# Review of a nanobody against a TetR family regulator

The starting design is a 125-residue nanobody that lays its CDR3 loop across a mostly helical surface of a TetR family transcriptional regulator from Gammaproteobacteria. All structures and outcomes here come from computation, and none has been measured in the laboratory.

Target: MAQPDTVTRILDTAEVLFAERGFAETSLRNITSKAKVNLAAVNYHFGSKKSLIQAVFARYLDPFTERFHTALDELEARHGGEQGPIPLEELLETMARTVLEVPAERNSLKVFMRLLGLAYSQAQGHLRRFIREEYGSVFTRFGEMVQRATPELPDAERFWRSHFILGSVIFTLSGLDALRDIAEHDYGERVSVQDLVQRMMPVLVAAMNAPLPQAEE

Starting design: QVQLQESGGGLVQAGGSLRLSCTTSGFTSIIRIVSWFRQAPGEEREFVGAIDLRDGDTDYADSVKGRFTISRDNAKNTFYLQMNSLKTEDTAVYYCAARRHNFNALDYEGLYLYWGQGTQVTVSS

In silico complex, binder last:
């Protein structure tokens, strides 16, 4: 009762080491030494490093997916159902709120953001396939709702703007501790995560609404 | 939405049998594992057994092997836990749970996103 069970210790240790060092730079031995478990326990419970990486992500993405579908249902209900208008700001706020809620349970927002960044930057084909196959439906749904909220954007422009926003959010939140230190030292500002998210929303909305580069349509 | 609901709990004498049901709704093709857990008063919840929905393979905790059997009725969207040769230490609230992935950590509750409300089984001497 004073210590988490073996699987919990493995997962908690693995996510921190992956977030700090990256997938390739973290061995199963690094994880077992830090978690104070033997390698047989990791092999028994997870079978491979690939499966352990996937389980680390599933621990975040399973509850994220469930909560996000529910939050999107509620958003649609507030605005006349599946055919109603989708206010862009509310849609982005819904995503942001859900992203913050999941890691709050374990105070692991930094870990979660760094893991998301790694999924994009460290080419883990098995992980990208796993995420697409297991969680693709909610991201497809969100994308369709973004399209409903931005009907004047060409599809390719919406694709790029959405990814610019995603990249800026992941990068900013991944390095939040350092940015907070700089802001306090250089500008005298003390910023909570909630304050930062509130600051981000109008900037992200403006990015989606930026003028098209051509004068035509 | 994925939902699970247990039924079939009750009072039974040691040596007897009982069958629990877990009625499911909203399962998608990505649900891979259905498991039973139990929790005795004052104890941590423990794994009882699991069934893999794609190949029907089952796995059981050592304490129940040979006595408990998990089965599935696809037509009724229902999973069963057949409990034979019941012992007083089998007294607990029994839960069914579901998860998306086939990771080996079958006994780790944190990978099960969907849970039933539980049904009480009491085994008297």
């Amino acid at each position: 009762m004073a210590q988490p069970d073996t699987v919990t210790r493995i997962l908690d240790t693995a996510e921190v080491l992956f977030a700090e060092r990256g997938f390739a730079e973290t061995s199963l031995r690094n994880i077992t030494s830090k978690a104070k478990v033997n390698l047989a326990a990791v092999n028994y419970h997870f079978g491979s490093k690939k499966s352990l990486i996937q389980a680390v992500f599933a621990r975040y993405l399973d509850p994220f997916t469930e909560r996000f579908h529910t939050a999107l249902d509620e958003l649609e209900a507030r605005h006349g159902g599946e055919q109603g208008p989708i206010p862009l700001e509310e849609l982005l706020e819904t995503m942001a709120r859900t992203v913050l809620e999941v890691p709050a349970e374990r105070n692991s927002l930094k870990v979660f953001m760094r893991l998301l960044g790694l999924a994009y930057s460290q080419a883990q084909g098995h992980l990208r396939r796993f995420i697409r196959e297991e969680y693709g439906s909610v991201f497809t749904r969100f994308g369709e709702m973004v399209q409903r909220a931005t009907p004047e954007l060409p599809d390719a422009e919406r694709f790029w703007r959405s990814h610019f926003i995603l990249g800026s959010v992941i990068f900013t939140l991944s390095g939040l501790d350092a940015l907070r230190d700089i802001a306090e030292h250089d500008y005298g500002e003390r910023v909570s995560v909630q304050d930062l998210v509130q600051r981000m929303m109008p900037v992200l909305v403006a990015a989606m609404n930026a003028p098209l580069p051509q004068a035509e349509e | 939405q994925v939902q699970l609901q247990e039924s079939g709990g009750g009072l039974v004498q040691a040596g007897g049998s009982l069958r629990l049901s877990c009625t499911t709704s909203g399962f998608t093709s990505i649900i891979r594992i259905v498991s039973w857990f139990r929790q005795a008063p004052g104890e941590e919840r423990e794994f009882v057994g699991a069934i893999d929905l794609r190949d029907g393979d089952t796995d059981y905790a050592d304490s129940v092997k040979g006595r408990f059997t998990i089965s599935r009725d696809n037509a009724k969207n229902t999973f069963y836990l057949q409990m034979n040769s019941l012992k007083t230490e089998d007294t607990a609230v029994y839960y069914c749970a579901a998860r998306r992935h086939n990771f080996n950590a079958l006994d780790y509750e944190g990978l099960y996103l969907y849970w039933g409300q539980g049904t009480q089984v009491t085994v008297s001497s």

Residues are numbered sequentially along each chain, without an antibody numbering scheme. The binder's Arg100 and His101 sit by target Glu134 and Tyr135, and its Phe103 lies against the helix bearing Gln54 and Ala58. Binder Asn104 and Ala105 pair with the backbone of target His45, and binder Tyr108 lies between target Val7 and Arg59. The binder's Leu113 and Tyr114 rest near target Glu66. Each step is compared with the current lead, the best design up to that point.

Step 1. L113Q is predicted to be harmful. The binder's Leu113 rests against target Asp62, Pro63 and Glu66, and with glutamine there the nanobody cannot be placed reliably. Despite the two acids, this patch may prefer a nonpolar partner for the proline ring and the neighboring side-chain carbons.

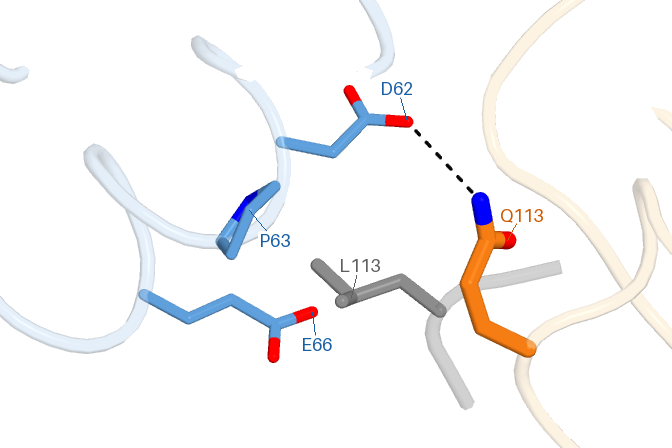
L113Q, with the old side chain in gray, the new one in orange, and target Asp62, Pro63 and Glu66 in blue. Each close-up shows one of several predicted models, with close polar atoms joined by dashes; some don't hold up in repeat predictions, and the text doesn't count them.

Step 2. With R100L, predicted affinity falls sharply. The binder's Arg100 donates a hydrogen bond to the backbone of target Glu134 and leans on Tyr135, while the variant has no dependable binding position. Leucine is shorter and its side chain cannot form hydrogen bonds, which probably accounts for the loss.

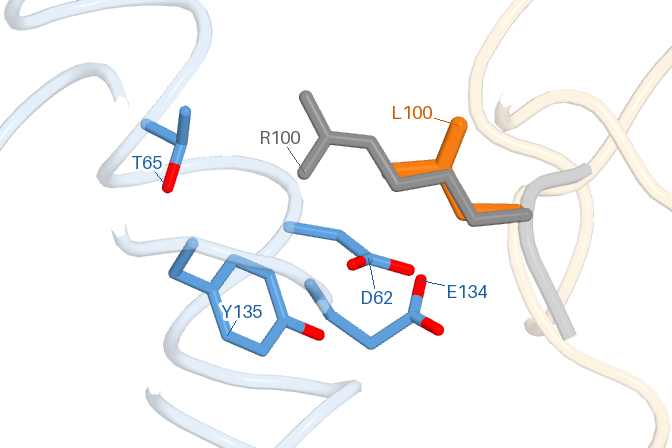
R100L, laid onto the earlier design's pose, near target Asp62, Glu134 and Tyr135.

Step 3. Y108V makes the design less likely to bind, by the model. The binder's Tyr108 touches target Val7, Thr8, Leu11 and Arg59, and also hydrogen-bonds to that arginine. The variant's placement is uncertain, but valine seems too small to bridge these helices and has no hydroxyl to offer.

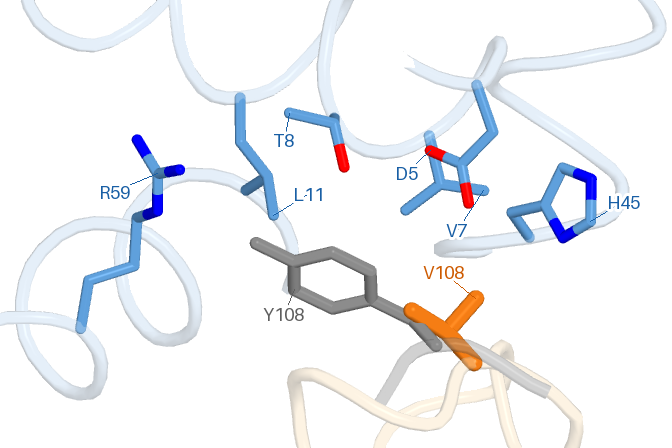
Y108V beside target Val7, Thr8, Leu11 and Arg59.

Step 4. N104Y is predicted to be severely damaging. The binder's Asn104 lies against target His45, with a hydrogen bond joining their backbones, and no convincing complex emerges with tyrosine. Tyrosine could in principle make the same backbone bond, so the trouble may be fitting its rigid ring beside the target.

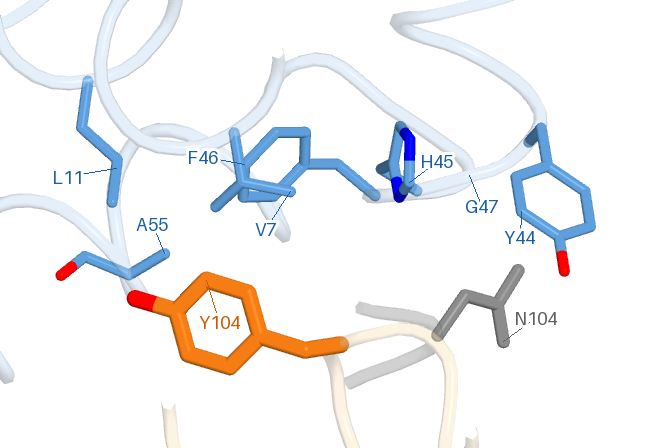
N104Y with target Tyr44, His45, Phe46 and Gly47.

Step 5. N104R is predicted to be helpful, and the variant becomes the current lead. The binder's Arg104 gives up asparagine's backbone bond to target His45 but still touches that residue, adds contact with Gly47, and hydrogen-bonds to the backbone of Asn43. A long, flexible, positively charged side chain plausibly suits the carbonyl oxygens exposed at this end of a helix.

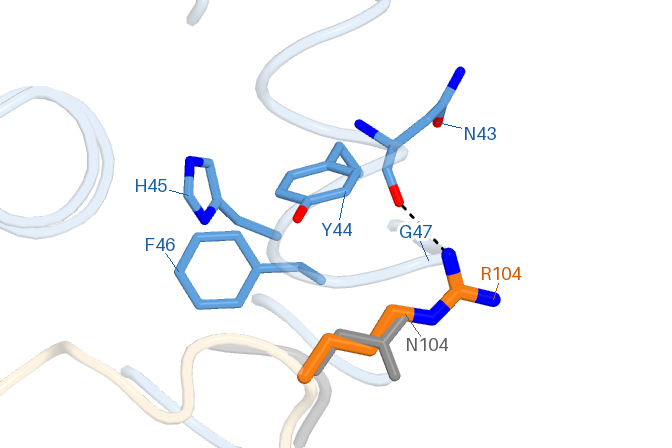
N104R with target Asn43, His45 and Gly47.

Step 6. H101M causes a large fall in predicted affinity. The binder's His101 nestles among target Ala58, Phe130 and Glu134 and hydrogen-bonds to Asp62 and Tyr135. The model cannot settle on a position for the methionine variant. Methionine has comparable bulk, which suggests that the site needs histidine's polar nitrogens or its flat shape.

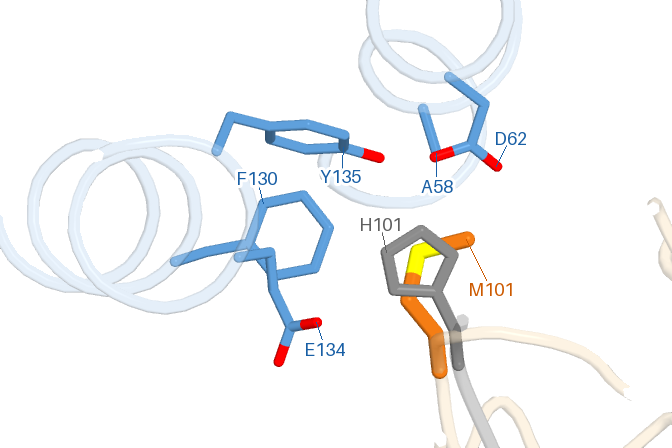
H101M among target Ala58, Asp62, Phe130, Glu134 and Tyr135.

Step 7. R104F leaves the design much less likely to bind, by the model. Phenylalanine has nothing to replace arginine's hydrogen bond to target Asn43, and the variant yields no trustworthy arrangement. Together with the tyrosine result, this suggests that large aromatic rings fit poorly at binder position 104.

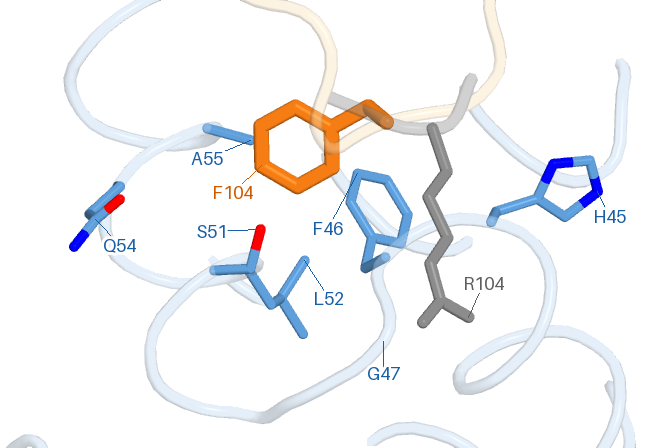
R104F, laid onto the earlier design's pose, near target His45, Phe46, Gly47 and Ser51.

Step 8. R104H is predicted to be harmful, so Arg104 stays. Histidine touches target His45 and Phe46 but lacks the bond to Asn43 and the contact with Gly47. Elsewhere, the binder's His101 loses touch with target Ala58. A polar side chain is apparently not enough to match arginine without its reach or charge.

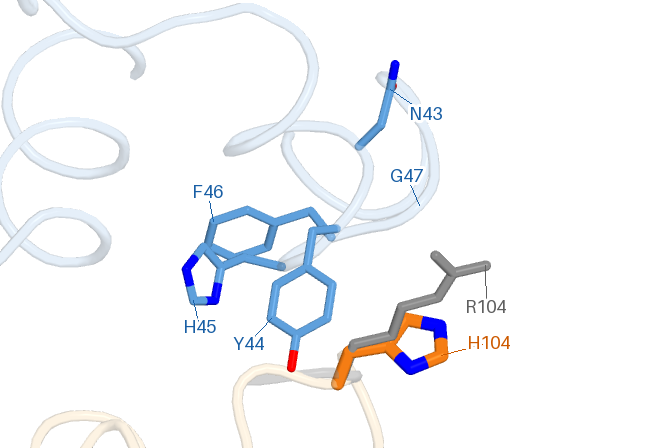
R104H with target Asn43, His45, Phe46 and Gly47.

Step 9. With A105F, predicted affinity rises, and the current lead now carries N104R+A105F. Before the change, the binder's Ala105 touches target Val7 and shares a backbone hydrogen bond with His45. Phenylalanine keeps both and also presses against His45, Phe46 and Ala55, probably filling a largely hydrophobic hollow that alanine leaves open. The rest of the loop adjusts: binder His101 fits against target Asp62, binder Leu111 meets target Ala58, and binder Leu113 parts from target Glu66.

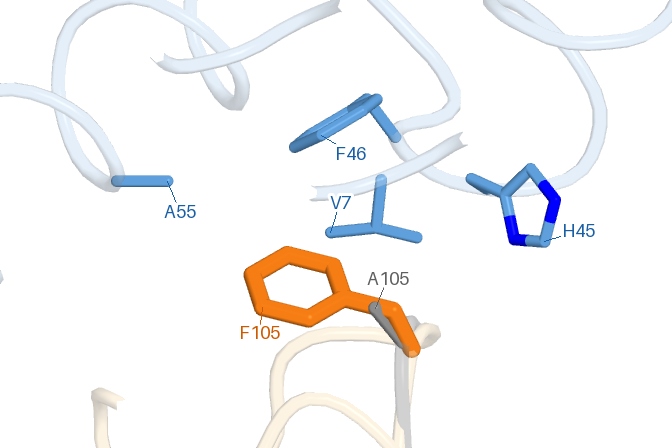
A105F among target Val7, His45, Phe46 and Ala55.

Step 10. F103I is predicted to be very damaging. The binder's Phe103 covers target Gln54, Ala55, Ala58 and Phe130, whereas the isoleucine variant has no well-defined position. The small alanines probably leave room for a broad, flat ring, which a branched side chain cannot imitate even though it is hydrophobic.

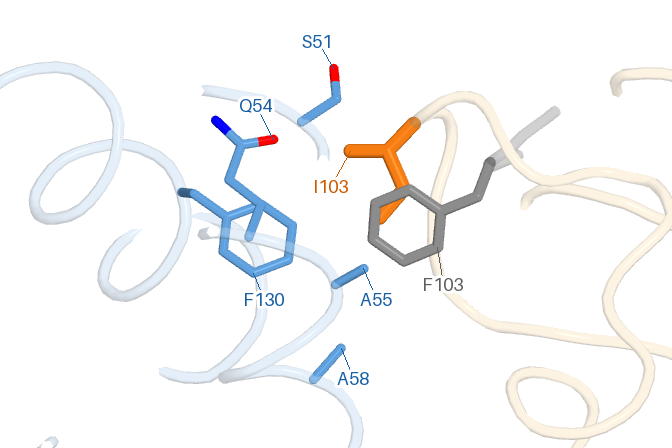
F103I beside target Gln54, Ala55, Ala58 and Phe130.

Step 11. Y108V, this time on the current lead with N104R+A105F, lowers predicted affinity steeply. The binder's Tyr108 still contacts target Val7, Thr8, Leu11 and Arg59, and valine again leaves the complex unresolved. The gains around target His45 evidently do not make the tyrosine dispensable.

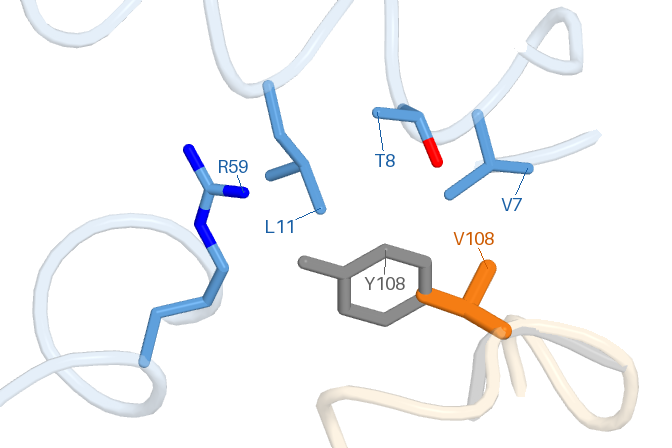
Y108V, laid onto the earlier design's pose, with target Val7, Thr8, Leu11 and Arg59.

Step 12. F105W makes binding far less likely, by the model. The binder's Phe105 sits among target Val7, His45, Phe46 and Ala55, and no reliable fit is found for tryptophan. Its larger double ring may overfill the hollow and disturb the backbone pairing with His45.

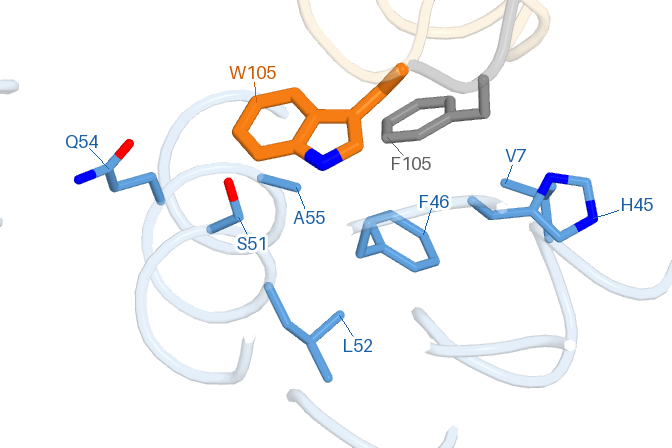
F105W near target Val7, His45, Phe46, Ser51 and Ala55.

Step 13. F105Q is predicted to be strongly harmful. It replaces the ring lying against target Val7, Phe46 and Ala55 with a flexible amide, and the resulting complex is too uncertain to read. Burying a polar group among these residues is probably costly, so the hollow appears to select for chemistry as well as size.

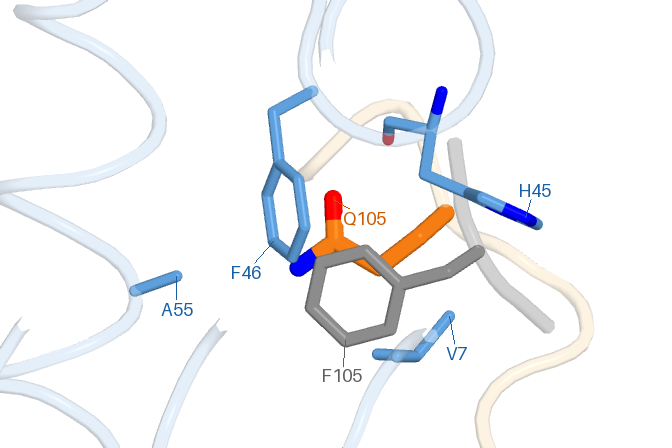
F105Q among target Val7, His45, Phe46 and Ala55.

Step 14. With L113R, predicted affinity falls. Arginine keeps leucine's contacts with target Asp62 and Pro63 and adds a salt bridge to Glu66, so the contacts alone do not explain the result. An exposed salt bridge often gains little over interactions with water, and both glutamine and arginine may simply cover Pro63 less favorably than leucine.

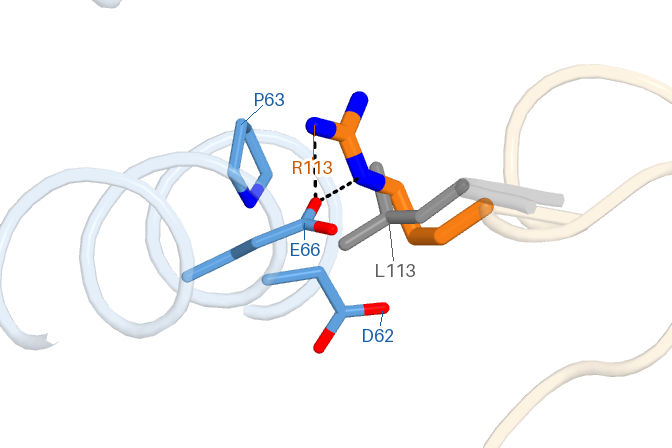
L113R beside target Asp62, Pro63 and Glu66.

Step 15. L53T is predicted to be advantageous and joins the current lead. Binder position 53 lies in CDR2, where neither leucine nor threonine makes lasting contact with the target. The interface therefore offers no explanation, though an indirect effect on the nanobody's loops is possible.

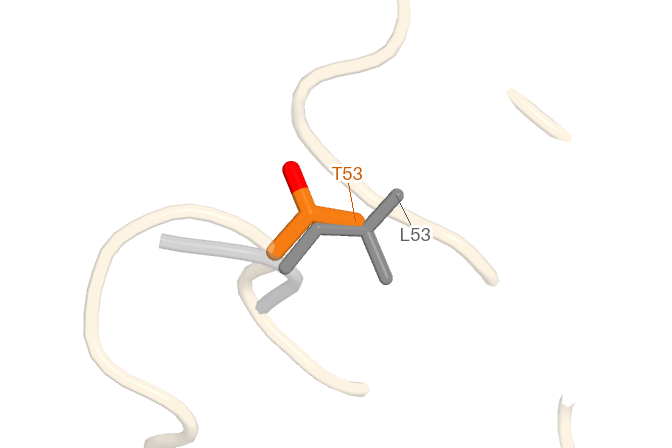
L53T, with no target residue close enough to be drawn.

Step 16. L111T is predicted to be highly damaging, and leucine is retained. In the current lead, the binder's Leu111 lies against target Ala58 and Arg59, but with threonine the model finds no clear way to seat the nanobody. The shorter, more polar side chain probably cannot cover the alanine and the carbon stem of the arginine.

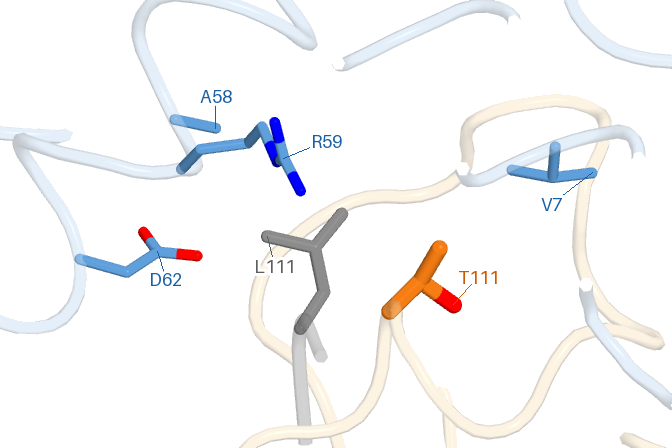
L111T near target Val7, Ala58, Arg59 and Asp62.

The best design of the series carries L53T+N104R+A105F. By the model, it is far more likely to bind than the starting design, and its interface is predicted with confidence.

Final design: QVQLQESGGGLVQAGGSLRLSCTTSGFTSIIRIVSWFRQAPGEEREFVGAIDTRDGDTDYADSVKGRFTISRDNAKNTFYLQMNSLKTEDTAVYYCAARRHNFRFLDYEGLYLYWGQGTQVTVSS

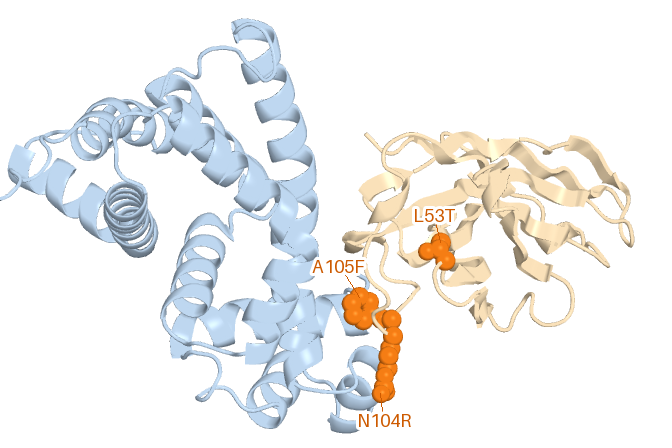
The whole final complex, with the target in pale blue, the binder in pale orange, and the side chains of L53T+N104R+A105F as orange spheres.

Against this target, the predictions favor a CDR3 that combines fitted aromatic rings with well-placed hydrogen bonds. The rings are binder Phe103 over target Ala55 and Ala58, binder Phe105 between target Val7 and Phe46, and binder Tyr108 by target Leu11 and Arg59. For polar contacts, the model prefers binder Arg100 and His101 at target Asp62 and Glu134, with Arg100 forming a salt bridge to Asp62 in the final design, and binder Arg104 reaching the backbone of target Asn43. Leucines at binder positions 111 and 113 fare better than the polar replacements tried. The binder's Tyr114 hydrogen-bonds to target Glu66 but has not been varied, and threonine is favored over leucine at binder position 53, away from the interface.

In the binder, the predictions argue against aromatic rings at 104, tryptophan or glutamine at 105, smaller branched side chains at 103 and 108, and nonpolar replacements at 100 and 101. They also caution against adding a positive charge at 113 merely because the target is acidic nearby.